# Nanobody side chains against a spore coat protein U domain-containing protein

The target is a spore coat protein U domain-containing protein from Enterobacterales.

Target sequence: STYTIGINNGANALNNVRRRVSGSNFMSYDIYKEATSNRWGSSGSERWASASSSQVSTDGLLRTYNYTAKVLTSQATPPAGTYTDTLIVDVAF

Starting nanobody, numbered sequentially: QVQLVETGGGLVQAGGSLRLSCATSGFTERFLFVGWYRQAPGKERELVASINMLGYTYYADSVKGRFTISRDNAKNTISLEMNSLKPDDTAVYYCNIVEGNSGEEENWGQGTQVTVSS

Backbone model:
């Protein structure tokens, strides 16, 4: 059988835009399936289908899902700091 | 906060087309994300199309192949072209924009009504 893997917008999102936080400062980002333009999210076609996993081991028991996180960079250089976020990953069969 | 005014809604027969526009006080090339959402009576607001600053688009399954979001930075315009409209597309449509400014809060306009008659 197949399943899908969702990842939410994180703890600091503004609407559908993911943001990392350092104090009162934000750094917007997003997450994509592999090196594509396909956003990884929590609903519908944004979920990552197991049939489209990045790699499957030869015995079929391990599936790898390689993602790319990109900072949205048209903004002025943000203050130095450690920018963090917390995301929830879920599996639906 | 960017000011938002949606226009272009109206009454159209099934199979018809409409083009929605989002009037904003900001510059489209600076927007990190532009989303078109819709809300039908008794339903939650749903994202139907979006484009981010990288030019990456998303379309809900229910509108793929029929709706096209565009951002024209030279003309400073954001549009949603809606073709092959169905009665199920009837809703109030909202644009929403994220600039990524410090202190930016959720900001919604009044929306524009789209009604598709059978």
């Amino acid at each position: 059988s197949t399943y899908t893997i969702g990842i939410n917008n994180g703890a600091n999102a503004l609407n559908n835009v993911r943001r990392r936080v350092s104090g009162s400062n934000f750094m917007s980002y997003d997450i994509y399936k592999e090196a594509t333009s396909n956003r990884w999210g929590s609903s519908g076609s944004e979920r990552w289908a197991s049939a489209s996993s990045s790699q499957v081991s030869t015995d079929g028991l391990l599936r790898t899902y390689n993602y790319t996180a990109k900072v949205l960079t048209s903004q002025a250089t943000p203050p130095a700091g450690t920018y963090t976020d917390t995301l929830i990953v879920d599996v639906a069969f | 906060q960017v000011q938002l005014v949606e226009t272009g809604g109206g009454l159209v027969q099934a199979g018809g087309s409409l083009r929605l526009s989002c009037a904003t006080s900001g510059f489209t090339e600076r927007f990190l994300f532009v989303g078109w959402y819709r809300q039908a009576p008794g339903k939650e607001r749903e994202l139907v199309a979006s484009i981010n600053m990288l030019g990456y688009t998303y379309y809900a399954d229910s509108v793929k192949g029929r709706f096209t979001i565009s951002r024209d930075n030279a003309k400073n315009t954001i549009s949603l072209e809606m073709n092959s409209l169905k009665p199920d597309d009837t809703a109030v449509y909202y644009c929403n924009i994220v600039e990524g400014n410090s202190g930016e809060e959720e900001n919604w306009g009044q929306g524009t009504q789209v009604t598709v008659s059978s």

Every structure described here, and every gain, loss or neutral effect, is computed rather than measured.

## CDR3 and target L14 and V17

The first variant, E104W, is a far poorer predicted binder than the starting design, which serves as the baseline. The CDR3 glutamate rests against target loop residue L14. With tryptophan, the nanobody cannot be placed reliably on the target, so excess bulk and lost charge remain only possible causes.

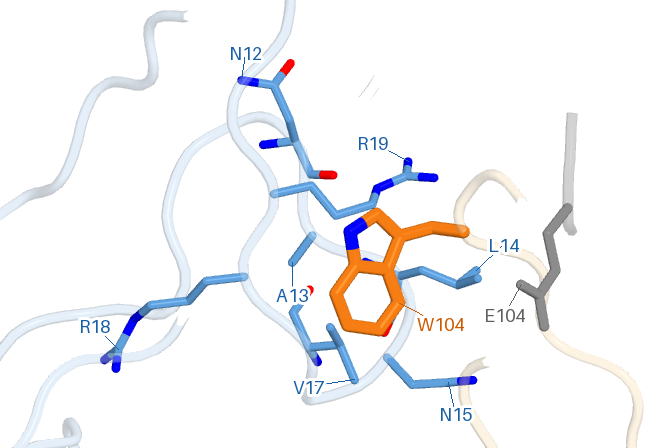
E104W overlaid on the baseline pose, with the old side chain gray, the new one orange and target residues, including L14 and N15, blue. Here and below, any dashes link polar atoms that lie close in one sampled model; the discussion ignores those that don't recur across predictions.

V98R, also in CDR3, is predicted to weaken binding greatly. Valine lies against target L14 and V17, whereas the arginine variant has no dependable binding geometry. A long, charged side chain probably suits this nonpolar patch poorly.

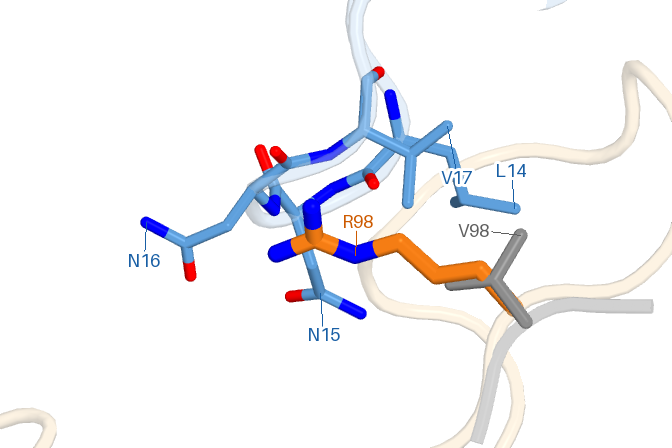
V98R overlaid on the baseline pose, beside target L14 through V17.

## The CDR loops and the surface around target E46, K70 and L72

The CDR2 swap Y56T ranks far lower than the baseline. Tyrosine contacts target Y32 and S37 and hydrogen-bonds to target K70. Threonine may be too short to do all of this, although its own contacts are uncertain.

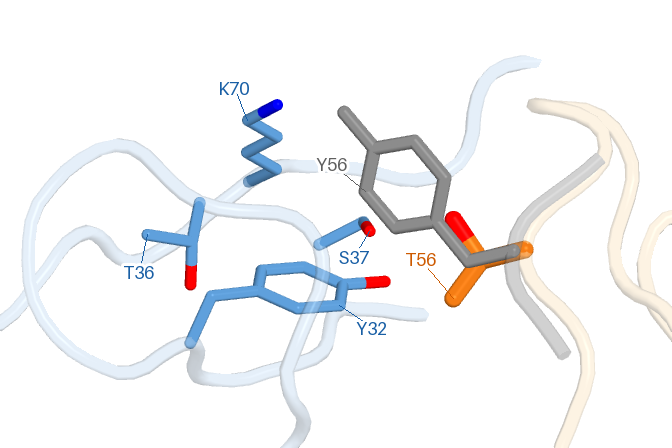
Y56T with target Y32, T36, S37 and K70.

L54T+E104F is predicted to be strongly deleterious. In the baseline, CDR2 residue L54 leans on target K70 and L72, while binder E104 meets target L14. The variant has no trustworthy placement, and the loss of leucine's nonpolar surface cannot be separated from the arrival of a ring at 104.

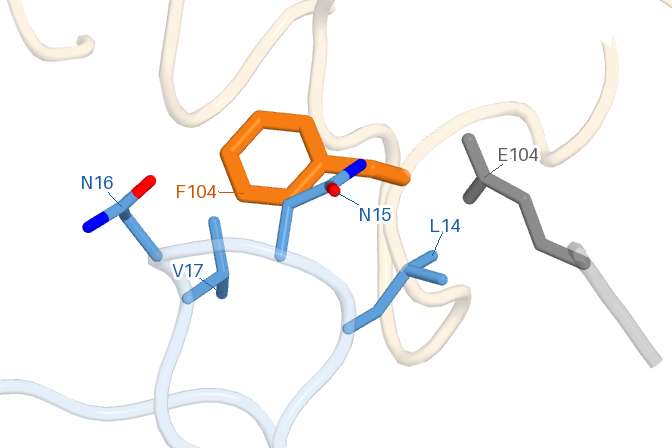
E104F overlaid on the baseline pose, near target L14 through V17.

With Y58D, the nanobody is predicted to bind much more weakly. This CDR2 tyrosine sits against target E46, so aspartate would bring like charges together. Repulsion is a reasonable inference, though the modelled complex is too uncertain to confirm it.

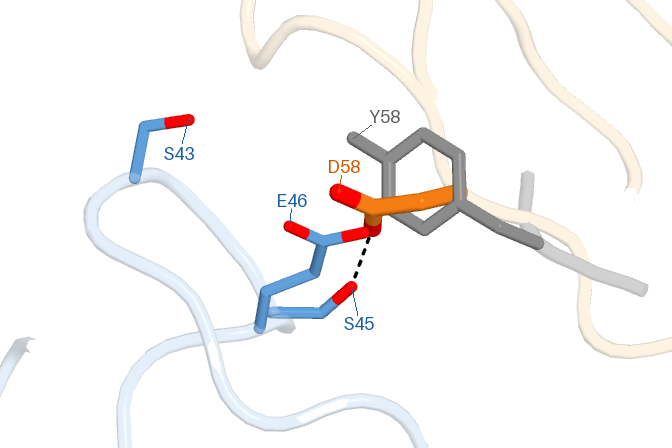
Y58D with target S43, S45 and E46.

L32S, in CDR1, gives a far poorer predicted binder. Leucine makes a nonpolar contact with target L72, and no convincing arrangement emerges with serine. The smaller side chain may fail to reach the target.

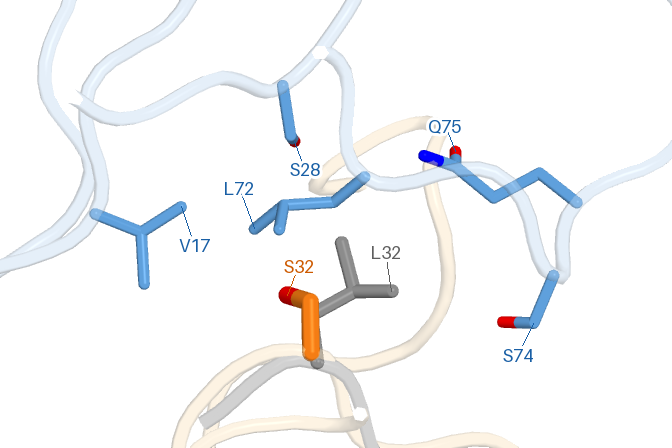
L32S overlaid on the baseline pose, near target S28, L72 and S74.

A large predicted weakening of binding follows E105I. This CDR3 glutamate only grazes target L14, and the isoleucine variant's position is unresolved. So marginal a contact does not explain the result.

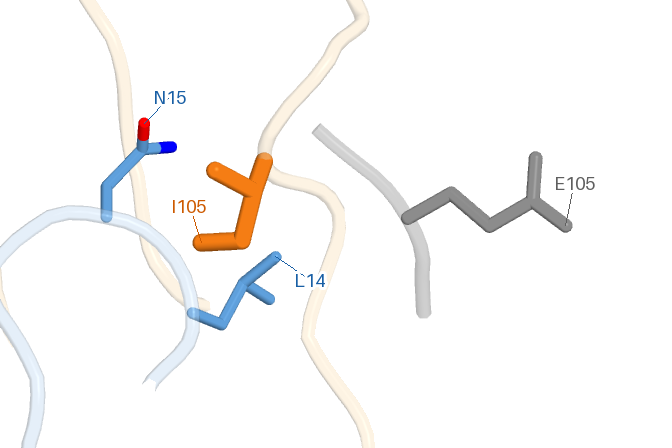
E105I overlaid on the baseline pose, beside target L14 and N15.

G100S ranks far below the baseline. The glycine just brushes target S28, and no reliable contacts can be assigned to serine. Glycine permits backbone angles that other residues disfavor, so the swap may disturb the shape of CDR3.

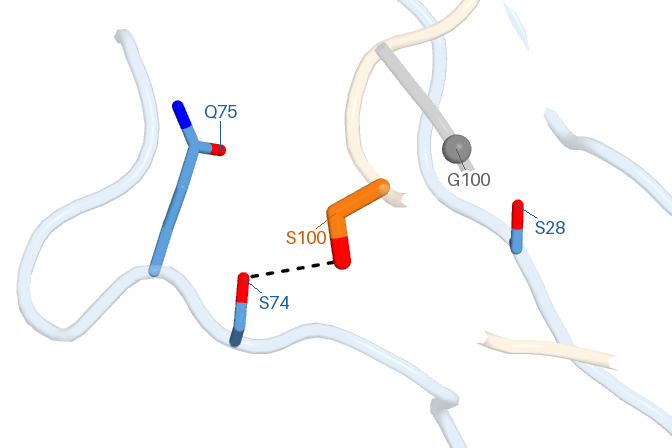
G100S with target S28, S74 and Q75.

L32Q+Y58R is predicted to bind more tightly, and both swaps enter the baseline. In CDR1, glutamine trades leucine's packing against target L72 for hydrogen bonds to that residue's backbone and to target S28. In CDR2, arginine keeps tyrosine's contact with target E46, adding a salt bridge to it and a hydrogen bond to the target N16 backbone. It also lies against target R39, despite their like charges.

Elsewhere, binder Y37 shifts its hydrogen bond from target N16 to the N15 backbone, binder N52 meets target L72, and binder D61 bonds to the target S45 backbone. Binder F33 and E104 lose touch with target N16 and L14, respectively. The new polar contacts plausibly help, but neither swap can be credited alone.

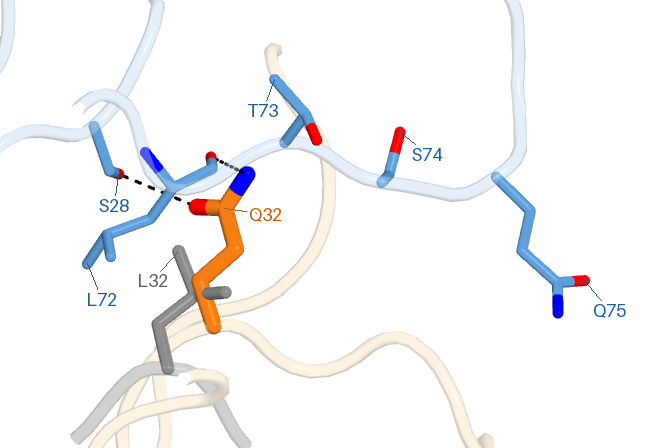
L32Q with target S28 and L72 through Q75.

M53N is predicted to strengthen binding and is carried forward with L32Q+Y58R. The CDR2 methionine touches target T73, whereas asparagine settles against target L72 and hydrogen-bonds to its backbone. A short amide may suit this accessible backbone better than a nonpolar chain. Binder S102 also gains a bond to the target S24 backbone and binder E104 regains target L14, while binder R58 loses its bond to target N16.

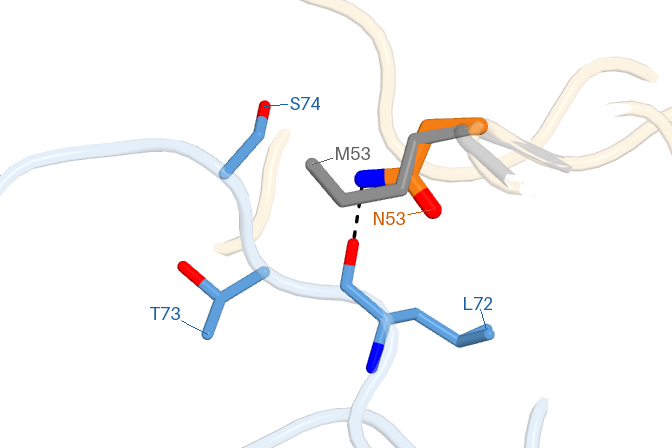
M53N with target L72, T73 and S74.

R58K is a much poorer predicted binder than this new baseline. Lysine preserves the packing and salt bridge with target E46 but loses contact with target R39. In CDR3, the bond from S102 to target S24 gives way to a backbone bond between binder N101 and target F26. Positive charge alone therefore seems insufficient, and arginine's broad, flat guanidinium group may fit better against target R39 and E46.

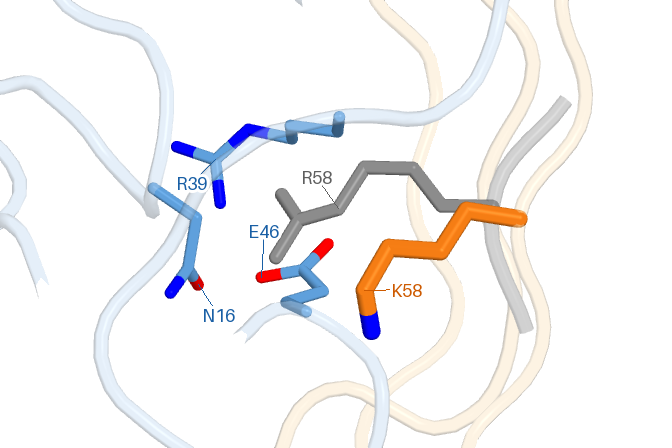
R58K with target N16, R39 and E46.

The CDR1 swap F33H is predicted to be roughly neutral and is not retained. Histidine touches target V17 as phenylalanine does, suggesting that either ring can serve. Binder Q32 recovers a hydrogen bond to the target L72 backbone, while binder Y37 loses its packing against target N15.

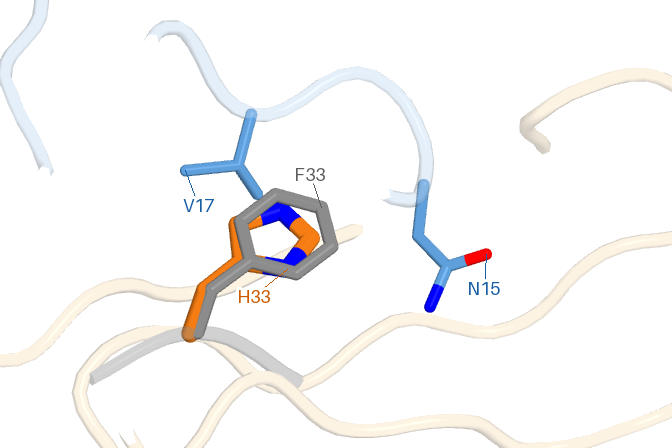
F33H with target N15 and V17.

F33K+Y56F ranks far lower than the baseline. The swaps remove both the ring facing target V17 and the hydroxyl available to bond with target K70. The resulting complex is poorly defined, and either change could be responsible.

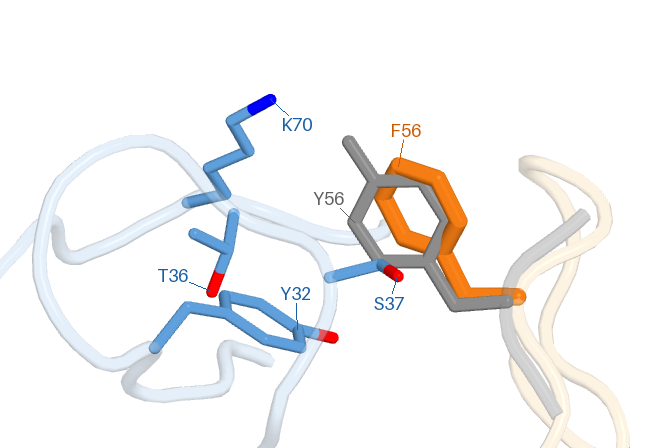
Y56F overlaid on the baseline pose, near target Y32, S37 and K70.

Y56V is predicted to bind more weakly. Valine maintains tyrosine's contacts with target Y32 and S37 but not the hydrogen bond to target K70, and binder S102 loses its bond to target S24. Together with the threonine and phenylalanine variants, this suggests that the position benefits from a hydroxyl held at tyrosine's reach.

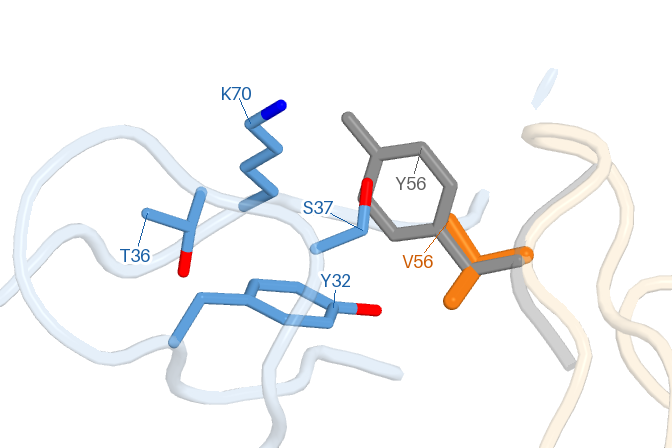
Y56V with target Y32, T36, S37 and K70.

## CDR3 and the target loop around N15

V98S+E104F is predicted to be highly deleterious. In the baseline, binder V98 touches target V17 and binder E104 touches target L14, but the variant finds no credible placement. Every variant with an aromatic residue at 104 fares badly, yet phenylalanine is never tested alone, and losing valine's nonpolar contact may also matter.

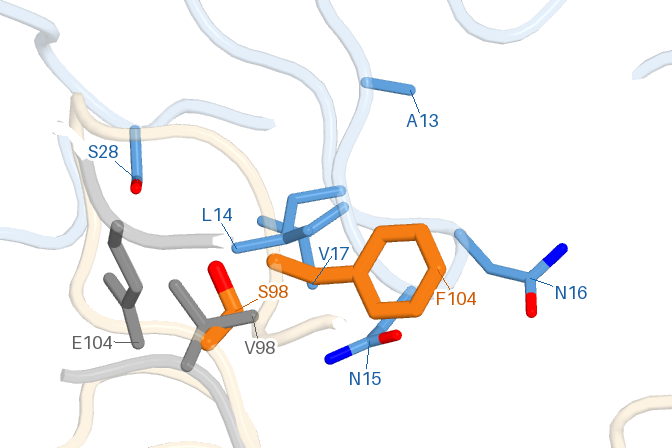
V98S+E104F overlaid on the baseline pose, near target L14, V17 and S28.

I97T gives a poorer predicted binder. Isoleucine's backbone hydrogen-bonds to target N15, whereas threonine makes no persistent target contact. Binder Y37 and N96 also lose their hold on target N15. New hydrogen bonds from binder Y37 to target N16 and from binder E106 to target N15 apparently do not compensate, nor does binder S102 meeting target F26. Isoleucine may act indirectly, by positioning the base of CDR3.

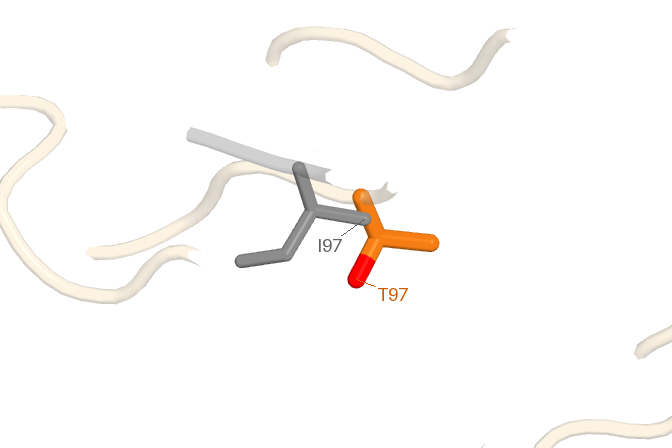
I97T, with no target residue near enough to be drawn.

## The interface as a whole

The best design is L32Q+M53N+Y58R. It is a far better predicted binder than the starting nanobody, although its modelled interface carries only moderate confidence.

Final sequence: QVQLVETGGGLVQAGGSLRLSCATSGFTERFQFVGWYRQAPGKERELVASINNLGYTRYADSVKGRFTISRDNAKNTISLEMNSLKPDDTAVYYCNIVEGNSGEEENWGQGTQVTVSS

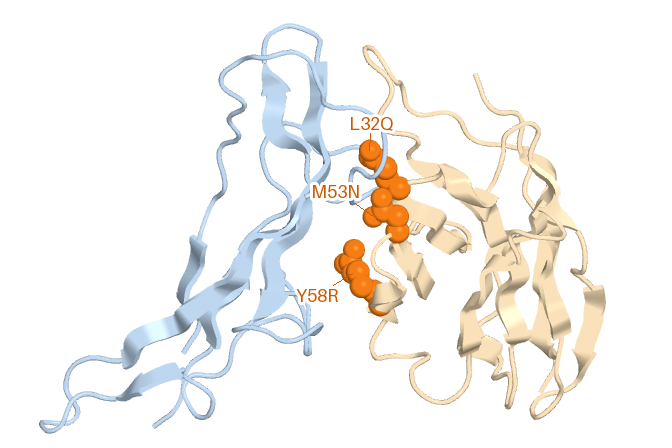
The final complex, with the target pale blue, the binder pale orange and the side chains of L32Q+M53N+Y58R as orange spheres.

Around target S28 and L72, the predictions favor amides that both pack and hydrogen-bond, as binder Q32 and N53 do, alongside nonpolar L54. They favor tyrosine at binder position 56, spanning target Y32, S37 and K70, and arginine at 58, facing target E46. At the target loop from L14 to V17, they favor a ring at binder position 33, isoleucine at 97, valine at 98 and glutamate at 104. Modelled hydrogen bonds from binder N52 to target Y32, binder Y37 and N96 to target N15, and binder D61 and K64 to target S45 support these contacts, though no swap tests those positions.

The predictions disfavor serine at binder position 32, short side chains at 56, aspartate or even lysine at 58, arginine at 98 and tryptophan at 104. They also argue for keeping binder G100 and E105, since a residue that scarcely meets the target is not necessarily free to change.